# Fitting a nanobody to the helices and loops of Cse2/CasB

How can one binder cover exposed hydrocarbon while also satisfying the charges and backbone groups beside it? That is the problem posed by this site on Cse2/CasB, a type I-E CRISPR-associated protein from Alphaproteobacteria. The structures and effects on binding described here are a prediction model's presumably reasonable estimates, not measurements.

Target sequence: MNDDPASPGAVILGWWGQNIGLRDSGAARALAARLRRNTDVEILCEAPVQELAPKLGLNSAGNARRLLRLVRVLAEFRDNSAESFAHRLGGSDPVLSPARFQRLLRADGDELTTALIRAARMLGPVETRRCNIARLGQDLLYWNDTTRMRWSFDYFHAPQPEAPQPIATETPA

Starting nanobody: QLQLVESGGGLVQAGGSMRLSCAASRNISIVWAGWHRQAPGKQRELVAKILGEYISYADSVKGRFTISRDNTKNTVYLQMNSLKVEDTAVYYCAALFIYDMDFYWGQGTQVTVSS

Modelled complex:
């Protein structure tokens, strides 16, 4: 192969853009609504979900809960932006209280999925929800202590949060 | 390190056209790109974005601005036609590269539209 392989985050971003977020169509809105509301089995029967699974190595029953968490949480967002989800939840006037954020980071399994969805909904109506989709997708795919630590620093961003500066630098992770 | 380099800004008469370019400093594929602008005293706003074949514009520029990219050059363009004085701003590109999940920002290029 003469092209470098895409990161899992880039694969997830492409899939999300094609099926959910960057398409202003009735079909995309309908799929997103089903992913937000339907049962596990109904979601696993969605063709776009089954197309995503092998690209991430999640095409087995043993990986179904990771796949479900990923697509359910991503369906809560309509736009891609520079700030991580944890960054959007935190700061000096946080959307999600520090106590609730700590509870989210300690959650596991279905409790984690529920906590993530509730947190996303605290950002506002679905049409206004945005975050770094590639980062979110990869973090959900590899939800480990390193990821939780990074989310903690993102949530408690710099002491003087300012609008992005006009420089060629990285955004916070 | 990996950078985005913007070019193409300057002074133009109202009704005129201008094309901005944003190139990756290394041969690495851009997955998502967006053009933002910031007028004096205003907040930065996203005016155009592209992910694969999916393109979106702010209402204020629809029909006048076109975002495109050349994957062989890892370059993103913003073609601005029928320019208005209110399009005067510093324009910034932002991008996600295929191996990185952090956004990279260009340094900005001034576009000034005179009447």
């Amino acid at each position: 192969m003469n092209d470098d392989p895409a990161s899992p985050g880039a694969v997830i971003l492409g899939w999300w853009g094609q099926n959910i977020g960057l398409r202003d169509s009735g079909a995309a809105r309908a799929l997103a609504a089903r992913l937000r509301r339907n049962t596990d089995v109904e979601i696993l029967c969605e063709a776009p979900v089954q197309e995503l699974a092998p690209k991430l190595g999640l095409n087995s029953a043993g990986n179904a809960r990771r796949l479900l968490r990923l697509v359910r949480v991503l369906a809560e967002f309509r736009d891609n932006s520079a700030e991580s989800f944890a960054h959007r939840l935190g700061g000096s006037d946080p959307v999600l209280s520090p106590a609730r954020f700590q509870r989210l980071l300690r959650a596991d399994g279905d409790e984690l999925t529920t906590a993530l969805i509730r947190a996303a909904r605290m950002l506002g109506p679905v049409e206004t929800r945005r975050c770094n989709i590639a980062r979110l997708g990869q973090d959900l795919l590899y939800w480990n202590d390193t990821t939780r630590m990074r989310w903690s620093f993102d949530y408690f961003h710099a002491p003087q949060p300012e609008a992005p500066q006009p420089i060629a630098t990285e955004t916070p992770a | 390190q990996l950078q985005l380099v913007e070019s193409g800004g300057g002074l133009v008469q109202a009704g005129g056209s201008m094309r901005l370019s944003c190139a990756a400093s290394r041969n690495i594929s851009i997955v998502w790109a967006g053009w933002h602008r910031q007028a004096p005293g205003k907040q930065r706003e996203l005016v155009a974005k592209i992910l694969g074949e999916y393109i979106s514009y702010a209402d204020s520029v629809k029909g006048r601005f076109t975002i495109s990219r050349d994957n062989t050059k890892n370059t993103v363009y913003l073609q601005m036609n029928s320019l208005k004085v209110e399009d005067t701003a510093v324009y910034y590109c932002a991008a996600l590269f295929i191996y990185d999940m952090d956004f990279y920002w260009g340094q900005g290029t001034q576009v000034t539209v005179s009447s």

Numbering runs sequentially along each chain, without an antibody scheme. Initially, the nanobody's CDR2 loop meets target L13, L22 and D79, while CDR3 reaches the target's N-terminal loop and the regions around S81 and R135. Each mutant is compared with the parent sequence, meaning the best design so far.

## 1. M101T

When M101T is applied, contact with the target should strengthen. In CDR3, methionine lies against target G9, A134, R135 and Q138, with a backbone hydrogen bond to N132. Threonine keeps these contacts except G9 and adds a hydrogen bond to R135. A compact side chain offering both a methyl and a hydroxyl probably suits this partly polar patch. The change is carried forward.

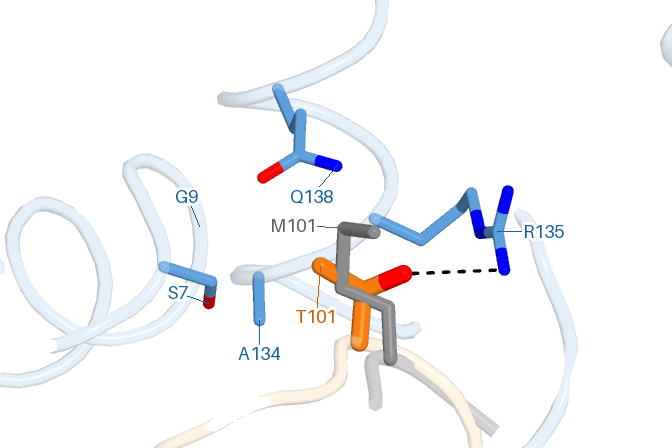
M101T beside target G9, A134, R135 and Q138, with the old side chain gray, the new one orange and target residues blue. Throughout, dashed lines are the polar contacts of just the one model drawn; the text goes by what most predictions agree on, which may be fewer bonds.

## 2. F103M

Here's the takeaway for F103M: predicted binding deteriorates. The CDR3 phenylalanine rests on target N80, S81 and A82, whereas methionine meets A82 and N132. Elsewhere, binder L96 shifts from target L13 to A134, and binder T101 loses its hydrogen bond to R135. The flat ring may help hold its neighbors in place, and it stays.

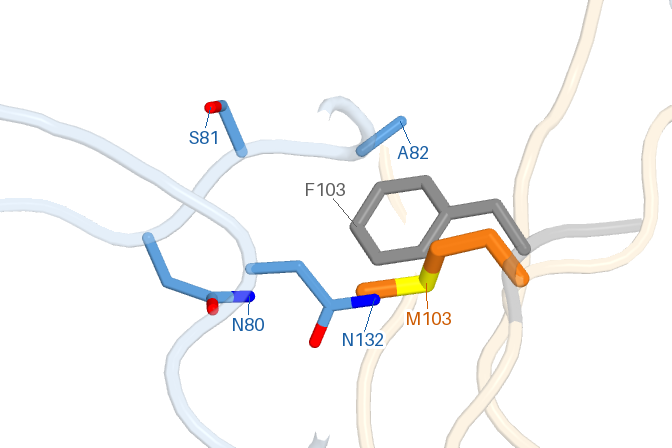
F103M beside target N80, S81, A82 and N132.

## 3. L96W

In the L96W mutant, recognition of the target is predicted to be far poorer. The CDR3 leucine makes a hydrophobic contact with target L13. With tryptophan, the nanobody has no reliable placement, so the new contacts are unknown. The large indole plausibly does not fit the available space.

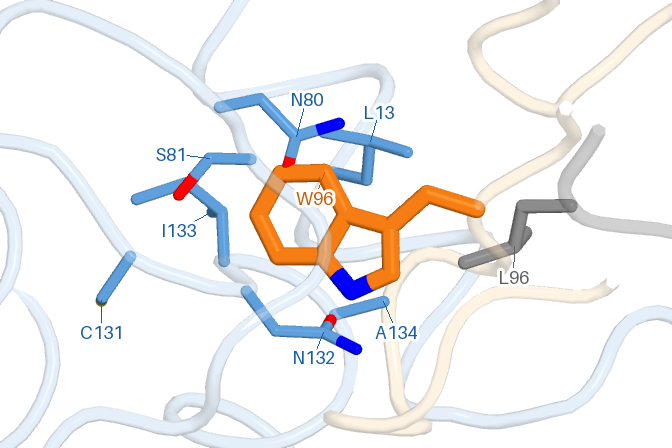
L96W overlaid on the parent's pose, near target L13, N80, N132 and A134.

## 4. Y99H

With Y99H applied, the hold on the target should weaken greatly. This CDR3 tyrosine leans on target D4 in the acidic N-terminal loop, and the histidine mutant yields no trustworthy complex. Keeping an aromatic ring is evidently not enough, though the contacts do not explain why.

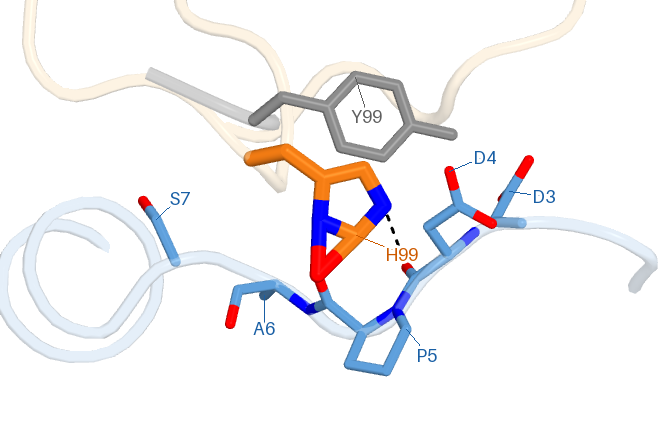
Y99H beside target D3, D4, P5, A6 and S7.

## 5. Y99R

The takeaway for Y99R is a steep fall in predicted binding. Replacing the tyrosine beside target D4 with a cation might seem to invite a salt bridge, but no dependable bound arrangement emerges. Opposite charges need suitable geometry to pair, and arginine may be too long for this spot.

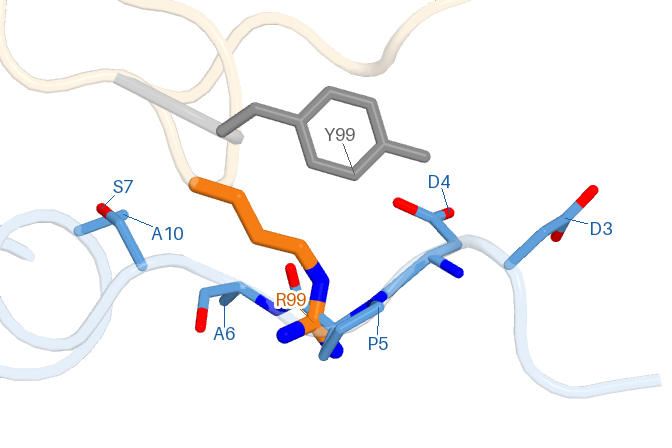
Y99R overlaid on the parent's pose, near target D3, D4, P5 and S7.

## 6. L96I

In the L96I mutant, recognition is expected to be better. Leucine presses on target L13, while isoleucine only brushes L13, N80, N132 and A134. Binder F103 also gains contact with target N132. Moving the branch nearer the backbone changes shape at equal volume, which may let CDR3 settle more comfortably. L96I joins M101T in the parent sequence.

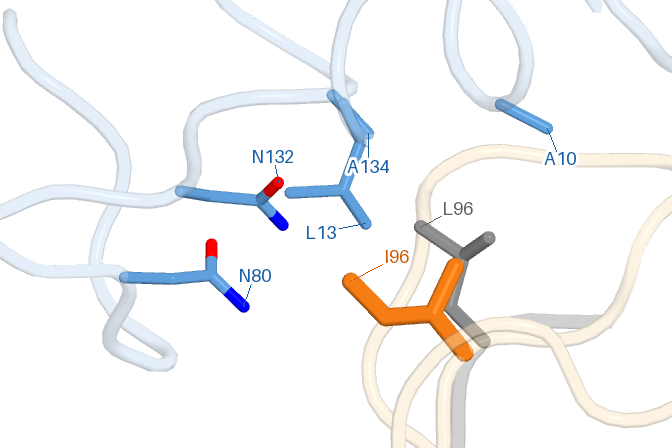
L96I among target A10, L13, N80, N132 and A134.

## 7. I98L

When I98L is applied, contact with the target should weaken sharply. Both residues touch target A6 and keep a backbone-to-backbone hydrogen bond with S7, but leucine loses a further bond from its backbone to S7. Isoleucine's beta branch favors an extended chain and may align this stretch of CDR3, although the contact difference seems small for so large an effect.

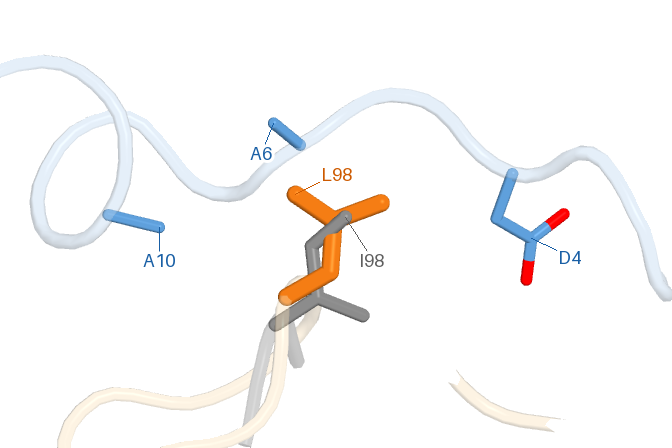
I98L beside target D4, A6 and A10.

## 8. V31A

For V31A, the takeaway is that computed binding deteriorates severely. In the parent sequence, this CDR1 valine merely grazes target A10 and L13, yet the alanine mutant cannot be placed with confidence. Such light contact hardly explains the loss, so valine may also support the binder's own loops.

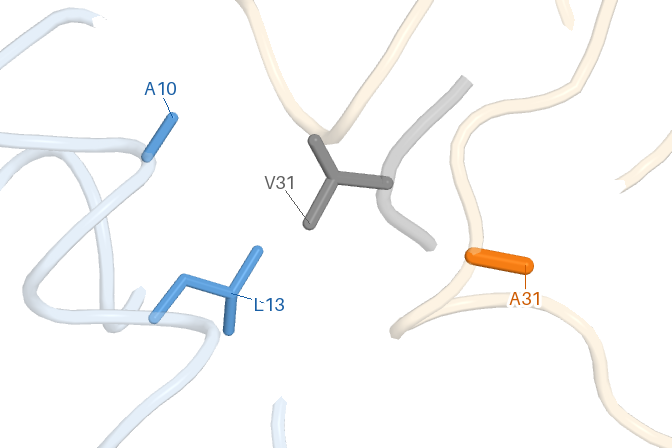
V31A beside target A10 and L13.

## 9. W32H

In the W32H mutant, modelled recognition is much poorer. The CDR1 tryptophan sits lightly against target L13, L22 and N80, and histidine leaves the complex unresolved. A smaller, more polar ring probably fills the space beside those leucines less well.

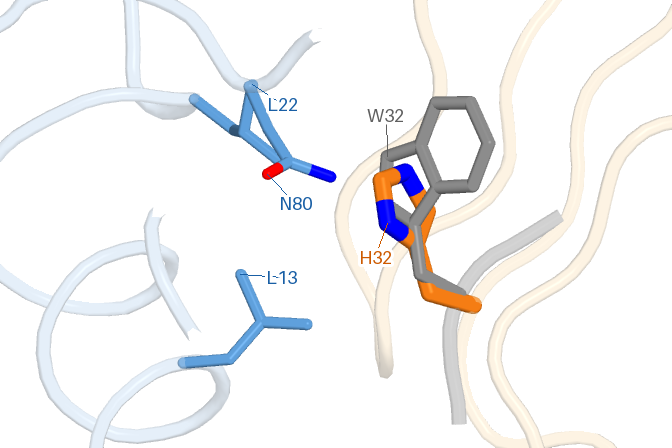
W32H overlaid on the parent's pose, near target L13, L22 and N80.

## 10. T101S

Applying T101S should loosen the interaction drastically. Threonine nestles against target A134, R135 and Q138 while its backbone bonds to N132. Serine gives no credible bound structure. Since it keeps the hydroxyl and lacks only the methyl, that methyl likely matters for packing or for restraining the loop.

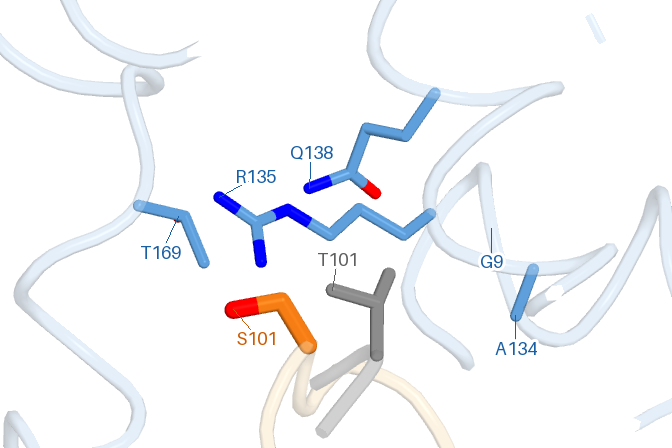
T101S overlaid on the parent's pose, near target G9, A134, R135 and Q138.

## 11. T101D

Here's the takeaway for T101D: predicted binding drops heavily. Aspartate could in principle pair with target R135, but no convincing interface replaces threonine's contacts with A134, R135 and Q138. Stripping water from a carboxylate in this close-fitting position may cost more than a salt bridge returns.

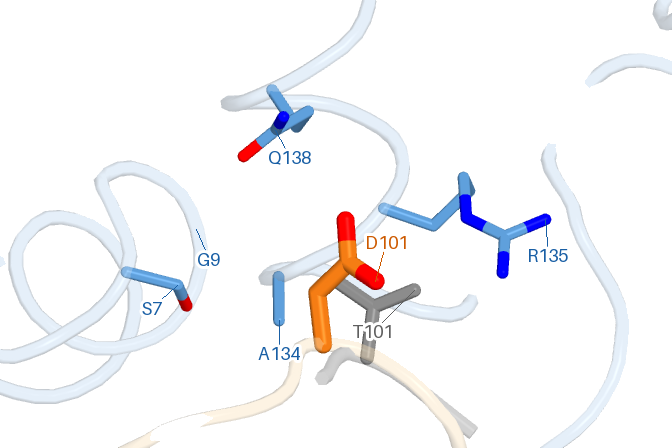
T101D beside target G9, A134, R135 and Q138.

## 12. L51R

The L51R mutant is expected to recognize the target far less well. The CDR2 leucine forms a hydrophobic cluster with target L13 and L22, whereas the arginine mutant's position is uncertain. A charged guanidinium group is presumably a poor partner for these hydrocarbon side chains.

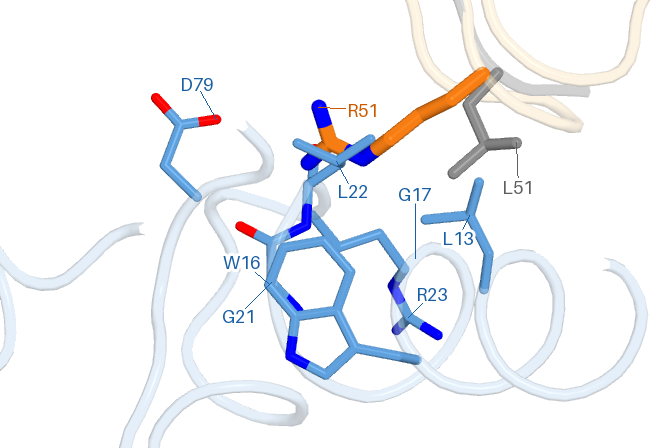
L51R overlaid on the parent's pose, near target L13, W16, L22, R23 and D79.

## 13. F103K

When F103K is applied, contact with the target should become much weaker. Phenylalanine now covers target N80, S81, A82 and N132, and with lysine no binding mode is well supported. Though largely polar, these residues are uncharged, and they seem to prefer a broad ring to a flexible cation.

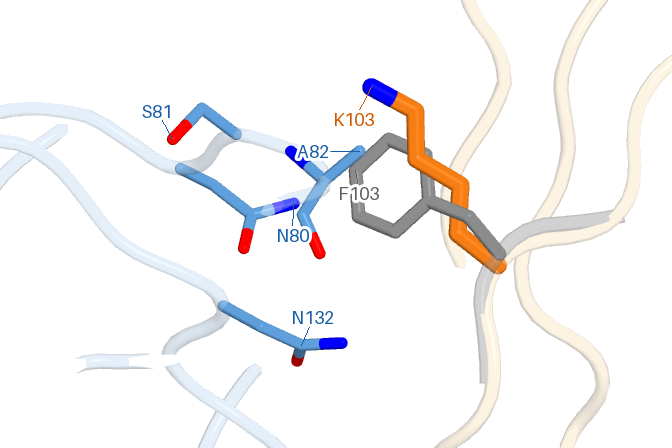
F103K overlaid on the parent's pose, near target N80, S81, A82 and N132.

## 14. Y99N

The takeaway for Y99N is that predicted binding improves. Tyrosine's firm contact with target D4 gives way to glancing contacts with D4, P5 and S7. No new bond accounts for the gain. A small, neutral amide may be easier to accommodate by this loop than tyrosine, histidine or arginine. The parent sequence becomes M101T + L96I + Y99N.

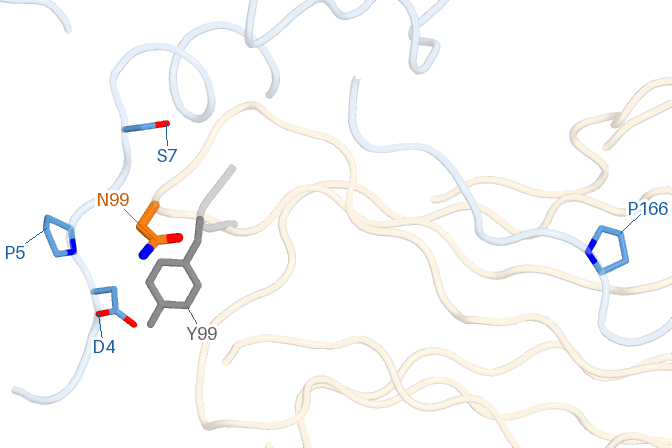
Y99N beside target D4, P5, S7 and P166.

## 15. D100N

In the D100N mutant, predicted recognition is essentially intact. Either residue at this CDR3 position hydrogen-bonds to target S7 through its backbone, which may be why removing the side-chain charge matters little. With no clear gain, the parent sequence keeps D100.

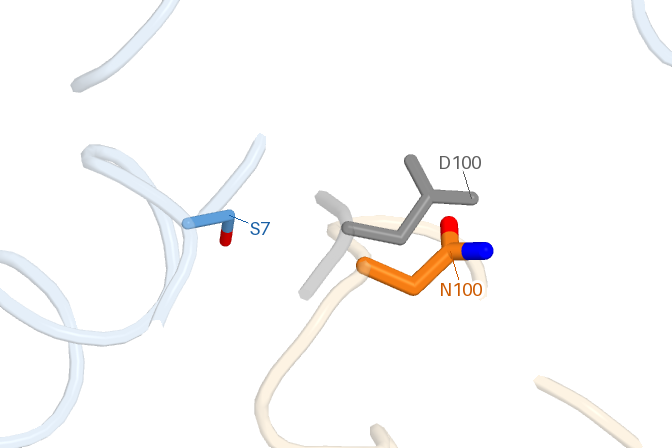
D100N beside target S7.

## 16. F103M

When F103M is applied to the current parent sequence, contact with the target should weaken. Methionine retains target S81 and A82 but gives up N80 and N132. Binder L51 gains contact with target W16, and binder N99 closes on target D4 with a hydrogen bond. These additions apparently cannot make up for the ring's wider coverage, so F103 stays.

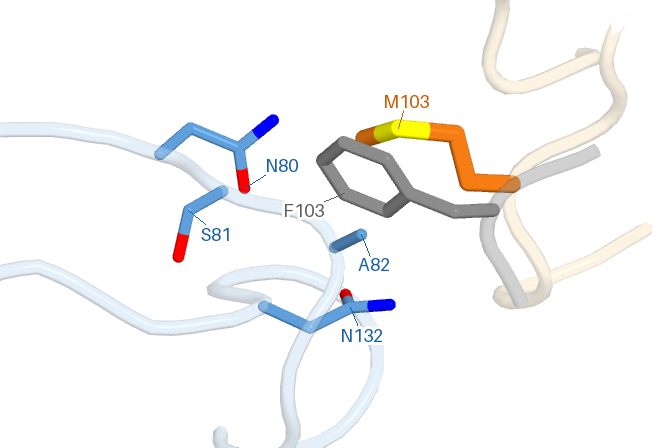
F103M among target N80, S81, A82 and N132.

## The best design and what the target wants

The best design is M101T + L96I + Y99N, which has a confidently modelled interface and is predicted to bind far better than the start.

Final sequence: QLQLVESGGGLVQAGGSMRLSCAASRNISIVWAGWHRQAPGKQRELVAKILGEYISYADSVKGRFTISRDNTKNTVYLQMNSLKVEDTAVYYCAAIFINDTDFYWGQGTQVTVSS

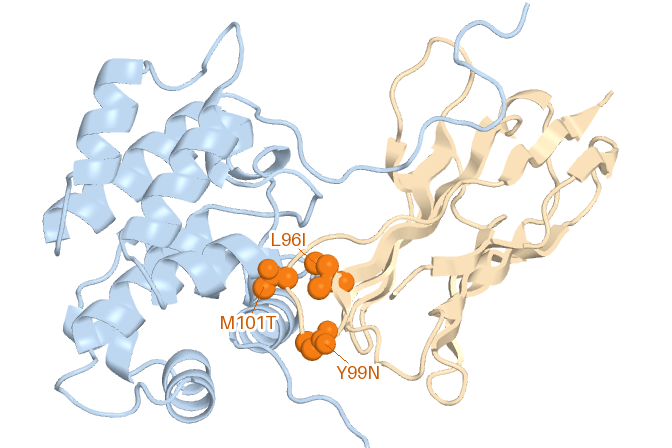
The whole final complex, with the target pale blue, the binder pale orange and side chains that differ from the start as orange spheres.

The predictions favor a precisely shaped CDR3. Binder position 96 does best with isoleucine near target L13, and 98 with isoleucine against A6, where its backbone and that of binder D100 bond to target S7. Position 99 prefers a small, neutral asparagine, while 100 accepts aspartate or asparagine. Threonine at 101 combines packing with a hydrogen bond to target R135, and phenylalanine at 103 spans target N80, S81, A82 and N132.

Outside CDR3, the predictions favor keeping the hydrophobic binder residues V31, W32 and L51 around target L13. The final model also pairs binder K49 with target D79 and binder R26 with target D4, sets binder Y54 against target Q18 and R23, and lays framework residues along the target's C-terminal tail, though no mutant tests these contacts.

The changes to avoid, by these predictions, are tryptophan's bulk at binder position 96, leucine at 98, histidine at 99, methionine at 103, and trimming V31, W32 or T101. New charges at 51, 99, 101 and 103 also fare badly, even where an opposite charge lies nearby on the target.